The target is a ferredoxin from Gammaproteobacteria.

Target sequence: MTHHSAEHRSPEMNECIDNCTRCHAICLETISYCLSKGGKHAEPSHIALMSVCADICATSADAMLRGAEVHQYTCGACAEVCRKCADHCASMGEDAEMQRCADICRRCADTCARMAA

Starting minibinder sequence: SDARLAALARYFVEDFLKSGNADDFADGLSESEFIKVLEAALEQYKGDEDENFRMILEAMLKVARKKKAKS

In silico complex, binder last:
């Protein structure tokens, strides 16, 4: 099946979709990692923040893929949530999995902020 | 009407945010109408059951109000 929607979306929106898709997946993987690790990594507020981040990322990607104008609002929310998630993950000290999650959340927040502008 | 806004709010949360099976109903809403839909949705989710989606709704409402104030 030929898909013409990607050809009609801006490169910037396609990058945002990719970042949201990756951020969603990485947040889910990081939740599993944090629950296994325990301690402050498994703190309910931390797990909840990553969960919200994963949800809004998936919703935003879906909205952009469907061409729904509501993406402006979901991307705005995604930018705010992902920035908070990145900051919290980065605050967990030297942990490669936390830095991986922080990095993608920051990239997602940046592209989402541009889509919401 | 308030009844229509309540129905749209329920549909938006249940079908768009929770299941991802949105249709185009939001495309016909003005910024003011969408803000009212978000406010109605937050009223329905005042309990603790869906704290994650309440956080998302609050963030979306903040964005929508900012956009309206700039226009």
């Amino acid at each position: 099946m030929t898909h013409h929607s990607a050809e009609h979306r801006s490169p910037e929106m396609n990058e945002c979709i990719d970042n949201c898709t990756r951020c969603h997946a990485i947040c889910l993987e990081t939740i599993s990692y944090c629950l296994s690790k325990g301690g402050k990594h498994a703190e309910p507020s931390h797990i909840a923040l990553m969960s919200v981040c994963a949800d809004i990322c998936a919703t935003s990607a879906d909205a952009m893929l469907r061409g729904a104008e509501v993406h402006q609002y979901t991307c705005g929310a995604c930018a705010e949530v992902c920035r908070k998630c990145a900051d919290h993950c980065a605050s967990m000290g030297e942990d490669a999995e936390m830095q991986r999650c922080a990095d993608i959340c920051r990239r997602c927040a940046d592209t989402c902020a541009r889509m919401a502008a | 009407s308030d009844a229509r806004l309540a129905a749209l709010a329920r549909y938006f949360v249940e079908d768009f945010l929770k299941s991802g099976n949105a249709d185009d109903f939001a495309d016909g809403l003005s910024e003011s109408e969408f803000i009212k839909v978000l406010e109605a949705a937050l009223e329905q989710y005042k309990g603790d059951e869906d704290e994650n989606f309440r956080m998302i709704l609050e963030a979306m409402l903040k964005v929508a109000r900012k956009k309206k104030a700039k226009s």

Every structure and outcome here reflects how a predictive model sees the interface, and none comes from an experiment.

Problem: How does the starting binder, our first incumbent, respond to mutating phenylalanine 12 to leucine and valine 63 to asparagine?

Solution: The variant is far inferior by the score, with no reliable pose. Binder Val63 lay against target Tyr73 and Gly76, while Phe12 had no lasting contact. Polar asparagine may suit that nonpolar patch poorly, though either mutation could be responsible.

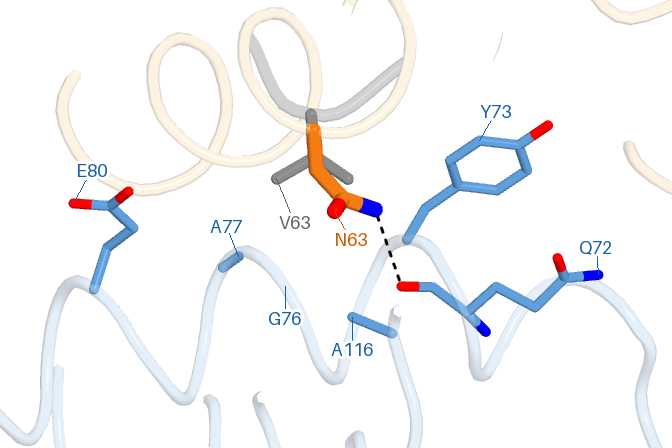
Valine 63 to asparagine near target Tyr73 and Gly76, with the old side chain gray, the new one orange and target residues blue. The close-ups each come from a single predicted structure, whose polar contacts are dashed; the text follows the consensus of the predictions, so the two can differ.

Problem: What follows from tyrosine 11 to arginine with phenylalanine 34 to methionine?

Solution: This variant is superior by the score and becomes the incumbent. Binder position 11 stays off the interface, flexible Met34 inherits the contact with target Tyr73, and the backbone of binder Gly28 gains a hydrogen bond to target Glu69. That bond may help, but neither mutation can be credited alone.

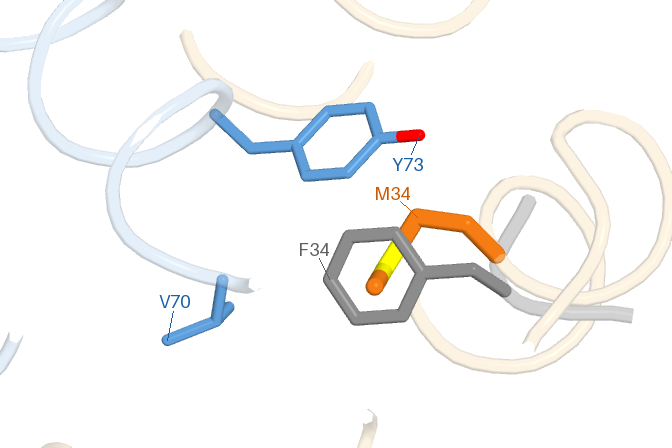
Phenylalanine 34 to methionine beside target Val70 and Tyr73.

Problem: What does alanine 22 to lysine do in the binder's loop?

Solution: The score is about level, so the incumbent stays. Lysine loses alanine's packing against target Asp62 and Ala63 but keeps the hydrogen bond to target Arg66, which uses the binder's backbone and needs no particular side chain.

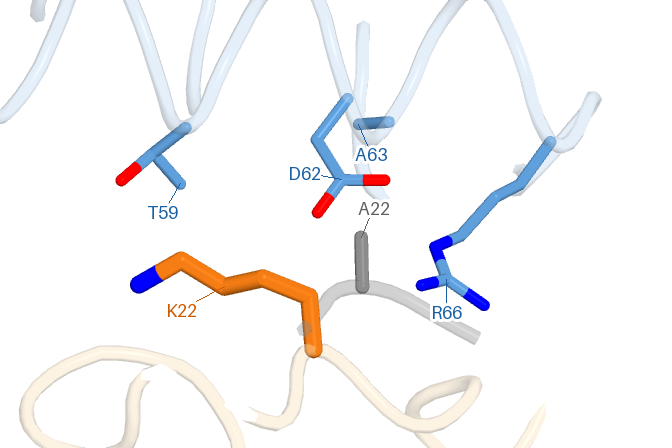
Alanine 22 to lysine near target Asp62, Ala63 and Arg66.

Problem: How do methionine 60 to tryptophan and lysine 66 to proline fare together?

Solution: By the score they are far inferior, and no dependable pose emerges. Binder Met60 rested on target Tyr73 and Thr74, where tryptophan may be too bulky. Binder Lys66 had no stable contact, but proline could disrupt its helix, the binder's third.

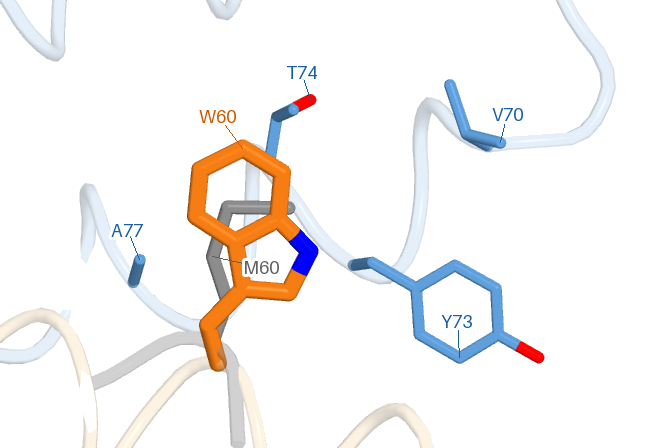
Methionine 60 to tryptophan beside target Tyr73 and Thr74.

Problem: What happens with isoleucine 56 to threonine?

Solution: The variant is inferior by the score. The binder's isoleucine packed against target Val52 and Ile56, whereas threonine only grazes them and Ala77. A smaller, more polar side chain probably covers this hydrophobic patch less well.

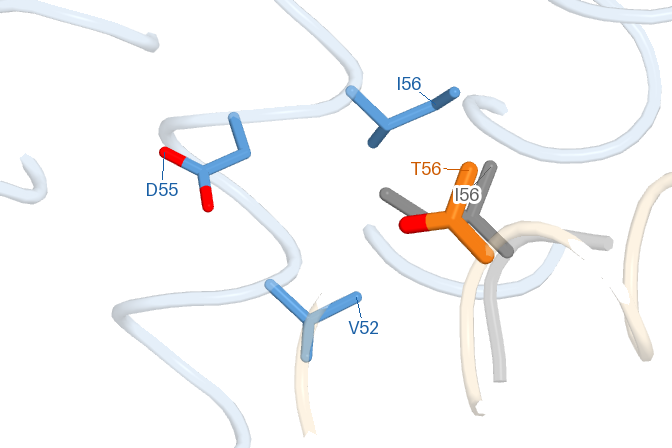
Isoleucine 56 to threonine facing target Val52, Asp55 and Ile56.

Problem: What comes of aspartate 27 to threonine with phenylalanine 53 to asparagine?

Solution: The score hardly moves, and neither is kept. Binder Asp27 packed against target Glu69 and hydrogen-bonded to its backbone, despite their shared negative charge. Threonine merely brushes it, and binder Gly28 loses its bond too. Binder position 53 remains out of contact, while Asn52 gains packing on target Asp55. That gain and relief from repulsion may offset the losses.

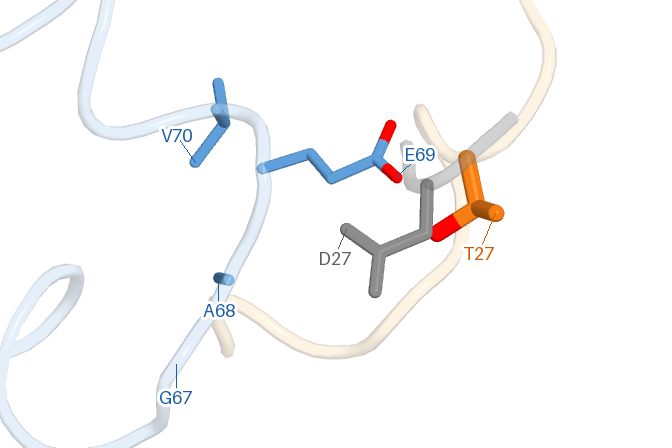
Aspartate 27 to threonine near target Glu69.

Problem: How does lysine 67 to proline compare with the incumbent?

Solution: It proves inferior by the score. Binder Lys67 lay along target Gln72 and Tyr73, hydrogen-bonding to Gln72 and the backbone of Ala116. Proline, which cannot donate such bonds and may distort the helix, keeps none of these contacts. Binder Phe16 also loses target Val70.

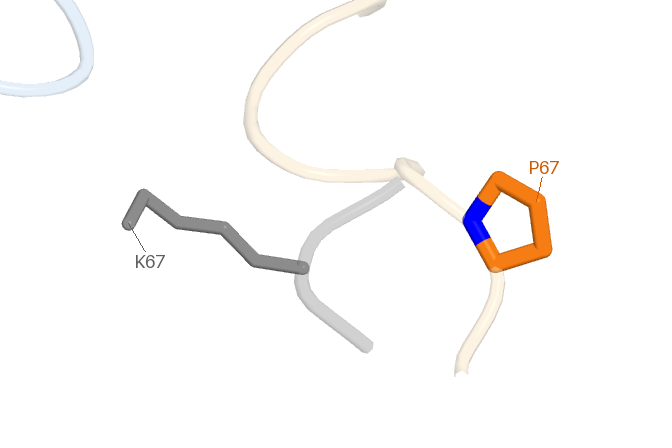
Lysine 67 to proline, with the old binder laid onto the new pose and no target residues drawn.

Problem: What is the effect of phenylalanine 16 to leucine plus lysine 18 to arginine?

Solution: The two designs are roughly tied, and the incumbent stands. In the binder's first helix, Leu16 keeps target Thr59 and Thr74 but loses Val70, and position 18 stays clear of the target. Binder Val63 also loses target Gly76. A smaller hydrophobic residue seems adequate at 16.

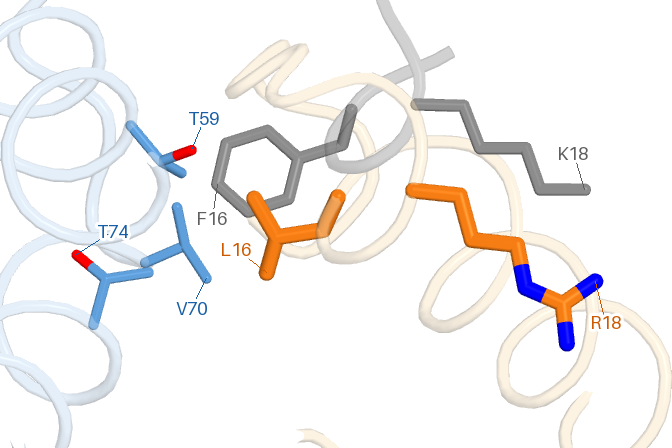
Phenylalanine 16 to leucine and lysine 18 to arginine, with target Thr59, Val70 and Thr74.

Problem: Where do aspartate 27 to glutamine and glutamate 31 to tryptophan leave the design?

Solution: They leave it inferior by the score. Binder Trp31 packs on target Tyr73, which glutamate only skimmed, but binder Lys67 loses that ring. Binder Gln27 scarcely reaches target Glu69, and the hydrogen bonds from binder positions 27 and 28 disappear. Threonine lost those bonds without a net penalty, so they may not be the whole explanation.

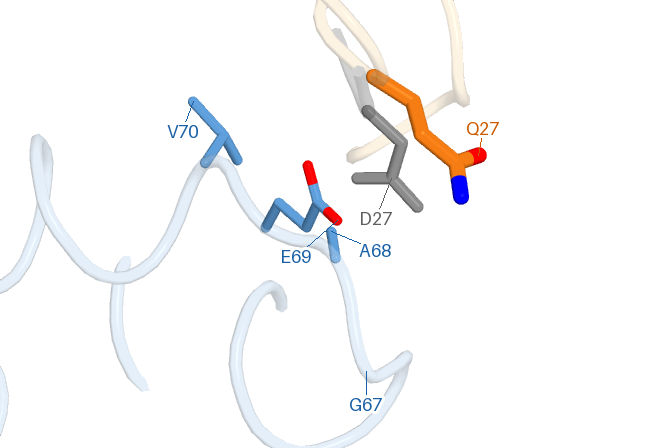
Aspartate 27 to glutamine near target Glu69.

Problem: What results from alanine 64 to asparagine with lysine 67 to tyrosine?

Solution: The score marks this variant far inferior, and its pose is uncertain. Both original binder residues touched target Tyr73. Asparagine may crowd the ring, or tyrosine may fail to replace lysine's hydrogen bonds.

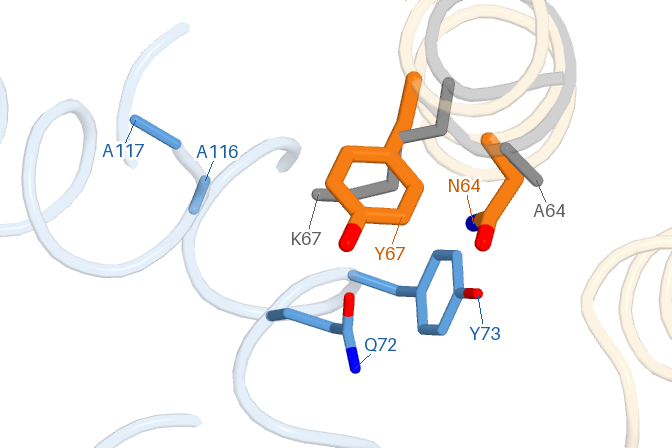
Alanine 64 to asparagine and lysine 67 to tyrosine on the earlier design's pose, near target Gln72, Tyr73 and Ala116.

Problem: Does phenylalanine 53 to tyrosine change the ranking?

Solution: It scores about the same and is not kept. Binder Phe53 had no regular contact, and tyrosine adds a hydrogen bond to target Asp55. The bond may only repay the cost of displacing water from the two polar groups.

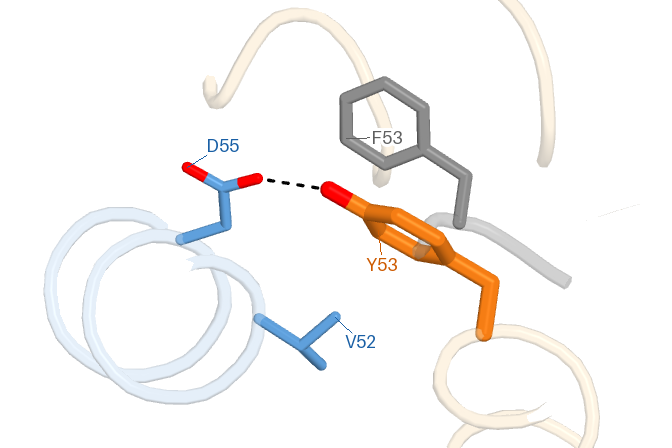
Phenylalanine 53 to tyrosine near target Val52 and Asp55.

Problem: And lysine 62 to arginine?

Solution: Arginine is superior by the score, giving a new incumbent. Binder Arg62 retains lysine's salt bridge to target Glu80, although it comes near the positive target Lys84. Its broad guanidinium group may pair better with the carboxylate, but the contacts alone do not explain the gain.

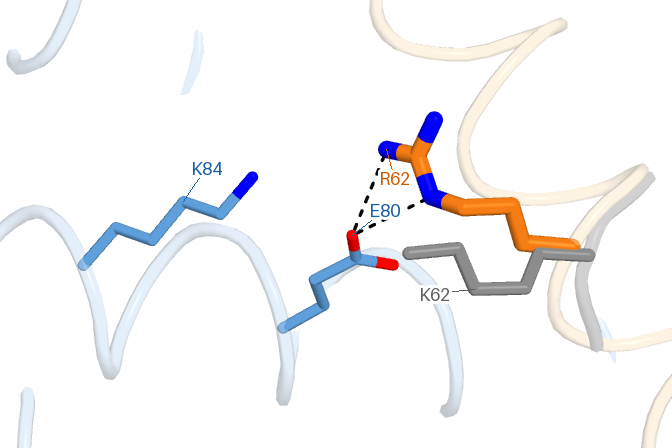
Lysine 62 to arginine beside target Glu80 and Lys84.

Problem: What does alanine 59 to methionine bring?

Solution: The score is essentially unchanged, and alanine stays. Binder Met59 keeps the contact with target Ala77 and extends to Val81. There appears to be room here, but little reward for filling it.

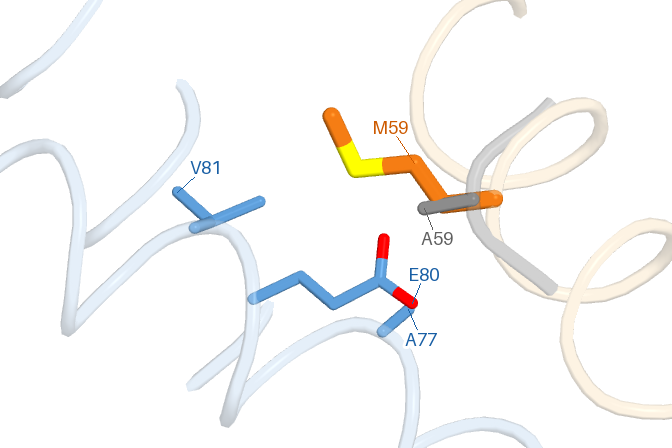
Alanine 59 to methionine near target Ala77 and Val81.

Problem: How does the binder take alanine 22 to tyrosine?

Solution: The variant is on a par with the incumbent, which remains. Binder Ala22 touches target Ala63 in this incumbent, while tyrosine finds no lasting partner. As with lysine, the result suggests this side chain matters little.

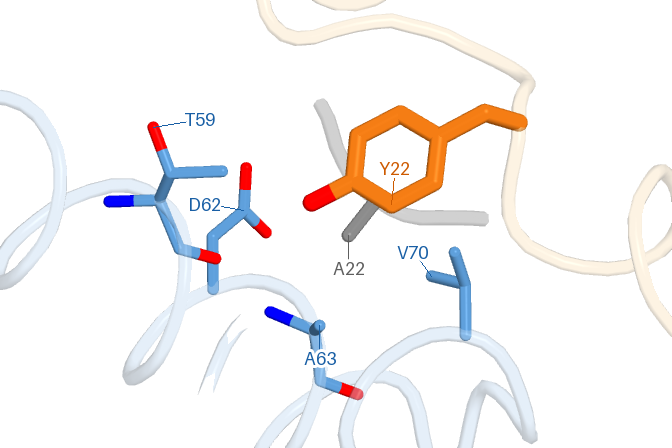
Alanine 22 to tyrosine near target Asp62 and Ala63, with the old binder laid onto the new pose.

Problem: What about aspartate 23 to valine with phenylalanine 53 to isoleucine?

Solution: Superior by the score, this pair is carried forward. In the binder's loop, Asp23 hardly reached target Ala68, whereas valine packs against both Ala68 and Arg66. Binder position 53 stays out of contact. The nonpolar packing is a plausible cause, though isoleucine could contribute through the binder's fold.

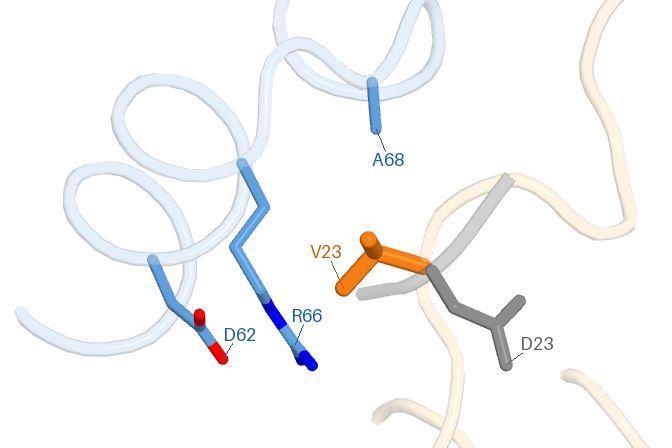
Aspartate 23 to valine beside target Arg66 and Ala68.

Problem: How do glycine 47 to aspartate and isoleucine 56 to valine compare?

Solution: The variant comes out far inferior by the score. The binder's Ile56 covered target Val52, Asp55 and Ile56, and the shorter valine retains only the last. This echoes threonine, although binder position 47, out of contact either way, may need glycine's flexibility in its loop.

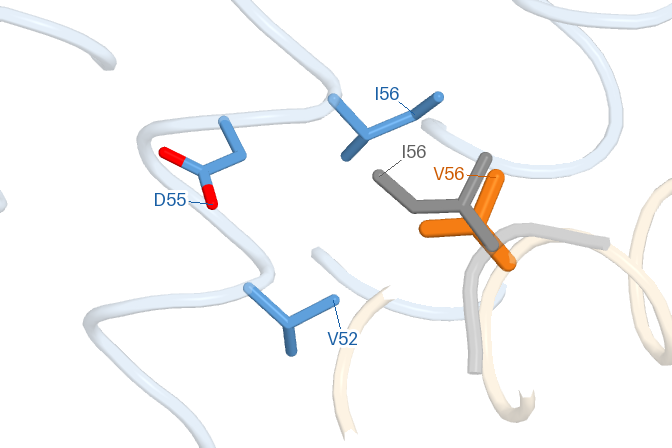
Isoleucine 56 to valine facing target Val52, Asp55 and Ile56.

Problem: What happens with glutamate 31 to leucine and lysine 67 to arginine?

Solution: The combination is inferior by the score. Binder Arg67 preserves the hydrogen bonds to target Gln72 and Ala116 but loses target Tyr73, which binder Leu31 now packs against. Trp31 accompanied the same exchange, so positions 31 and 67 may compete for the ring, though neither mutation at 31 is tested alone.

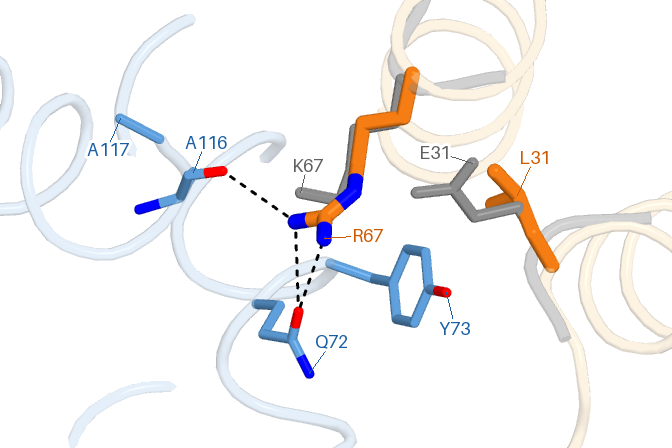
Glutamate 31 to leucine and lysine 67 to arginine near target Gln72, Tyr73 and Ala116.

Problem: What is the effect of asparagine 52 to aspartate?

Solution: The score barely differs, and the incumbent holds. Binder Asp52 still rests on target Val52 but loses asparagine's hydrogen bonds to target Ser51 and Asp55. Binder Ala26 gains target Val70, while binder Met60 loses target Thr74. The lost bonds appear dispensable or compensated.

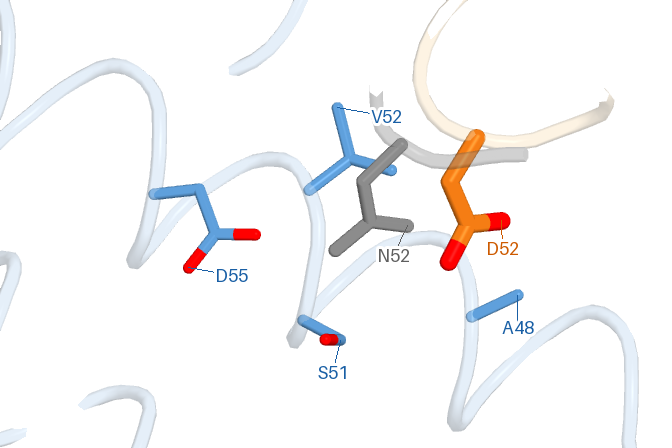
Asparagine 52 to aspartate near target Ser51, Val52 and Asp55.

The best design carries binder Arg11, Val23, Met34, Ile53 and Arg62. It is far superior to the start by the score, with a confidently predicted interface.

Final sequence: SDARLAALARRFVEDFLKSGNAVDFADGLSESEMIKVLEAALEQYKGDEDENIRMILEAMLRVARKKKAKS

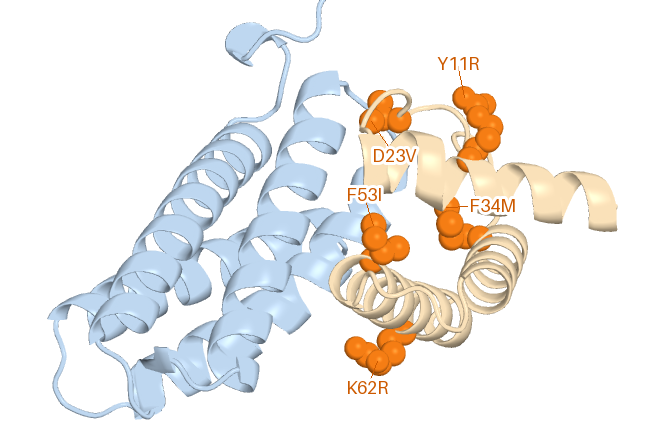
The final complex, with the target pale blue, the binder pale orange and side chains that differ from the start as orange spheres.

For this target, the predictions favor a largely nonpolar face on the binder's third helix. Ile56 covers target Val52 and Ile56, while binder Met60, Val63 and Ala64 gather around target Tyr73, joined by Met34 from the second helix. Polar contacts flank this face, with binder Arg62 reaching target Glu80 and binder Lys67 reaching target Gln72 and Ala116.

The modelled interface also uses a hydrophobic residue at binder position 16 against target Thr59 and Thr74, valine at binder 23 against target Arg66 and Ala68, and loop hydrogen bonds to target Glu69. Binder positions 22, 52, 53 and 59 appear tolerant.

The predictions argue against shrinking binder position 56 or putting proline at 67. With less certainty, because the mutations come in pairs, they also disfavor other replacements for Lys67, asparagine at 63 or 64, tryptophan at 60, proline at 66, aspartate at 47 and large hydrophobic residues at 31.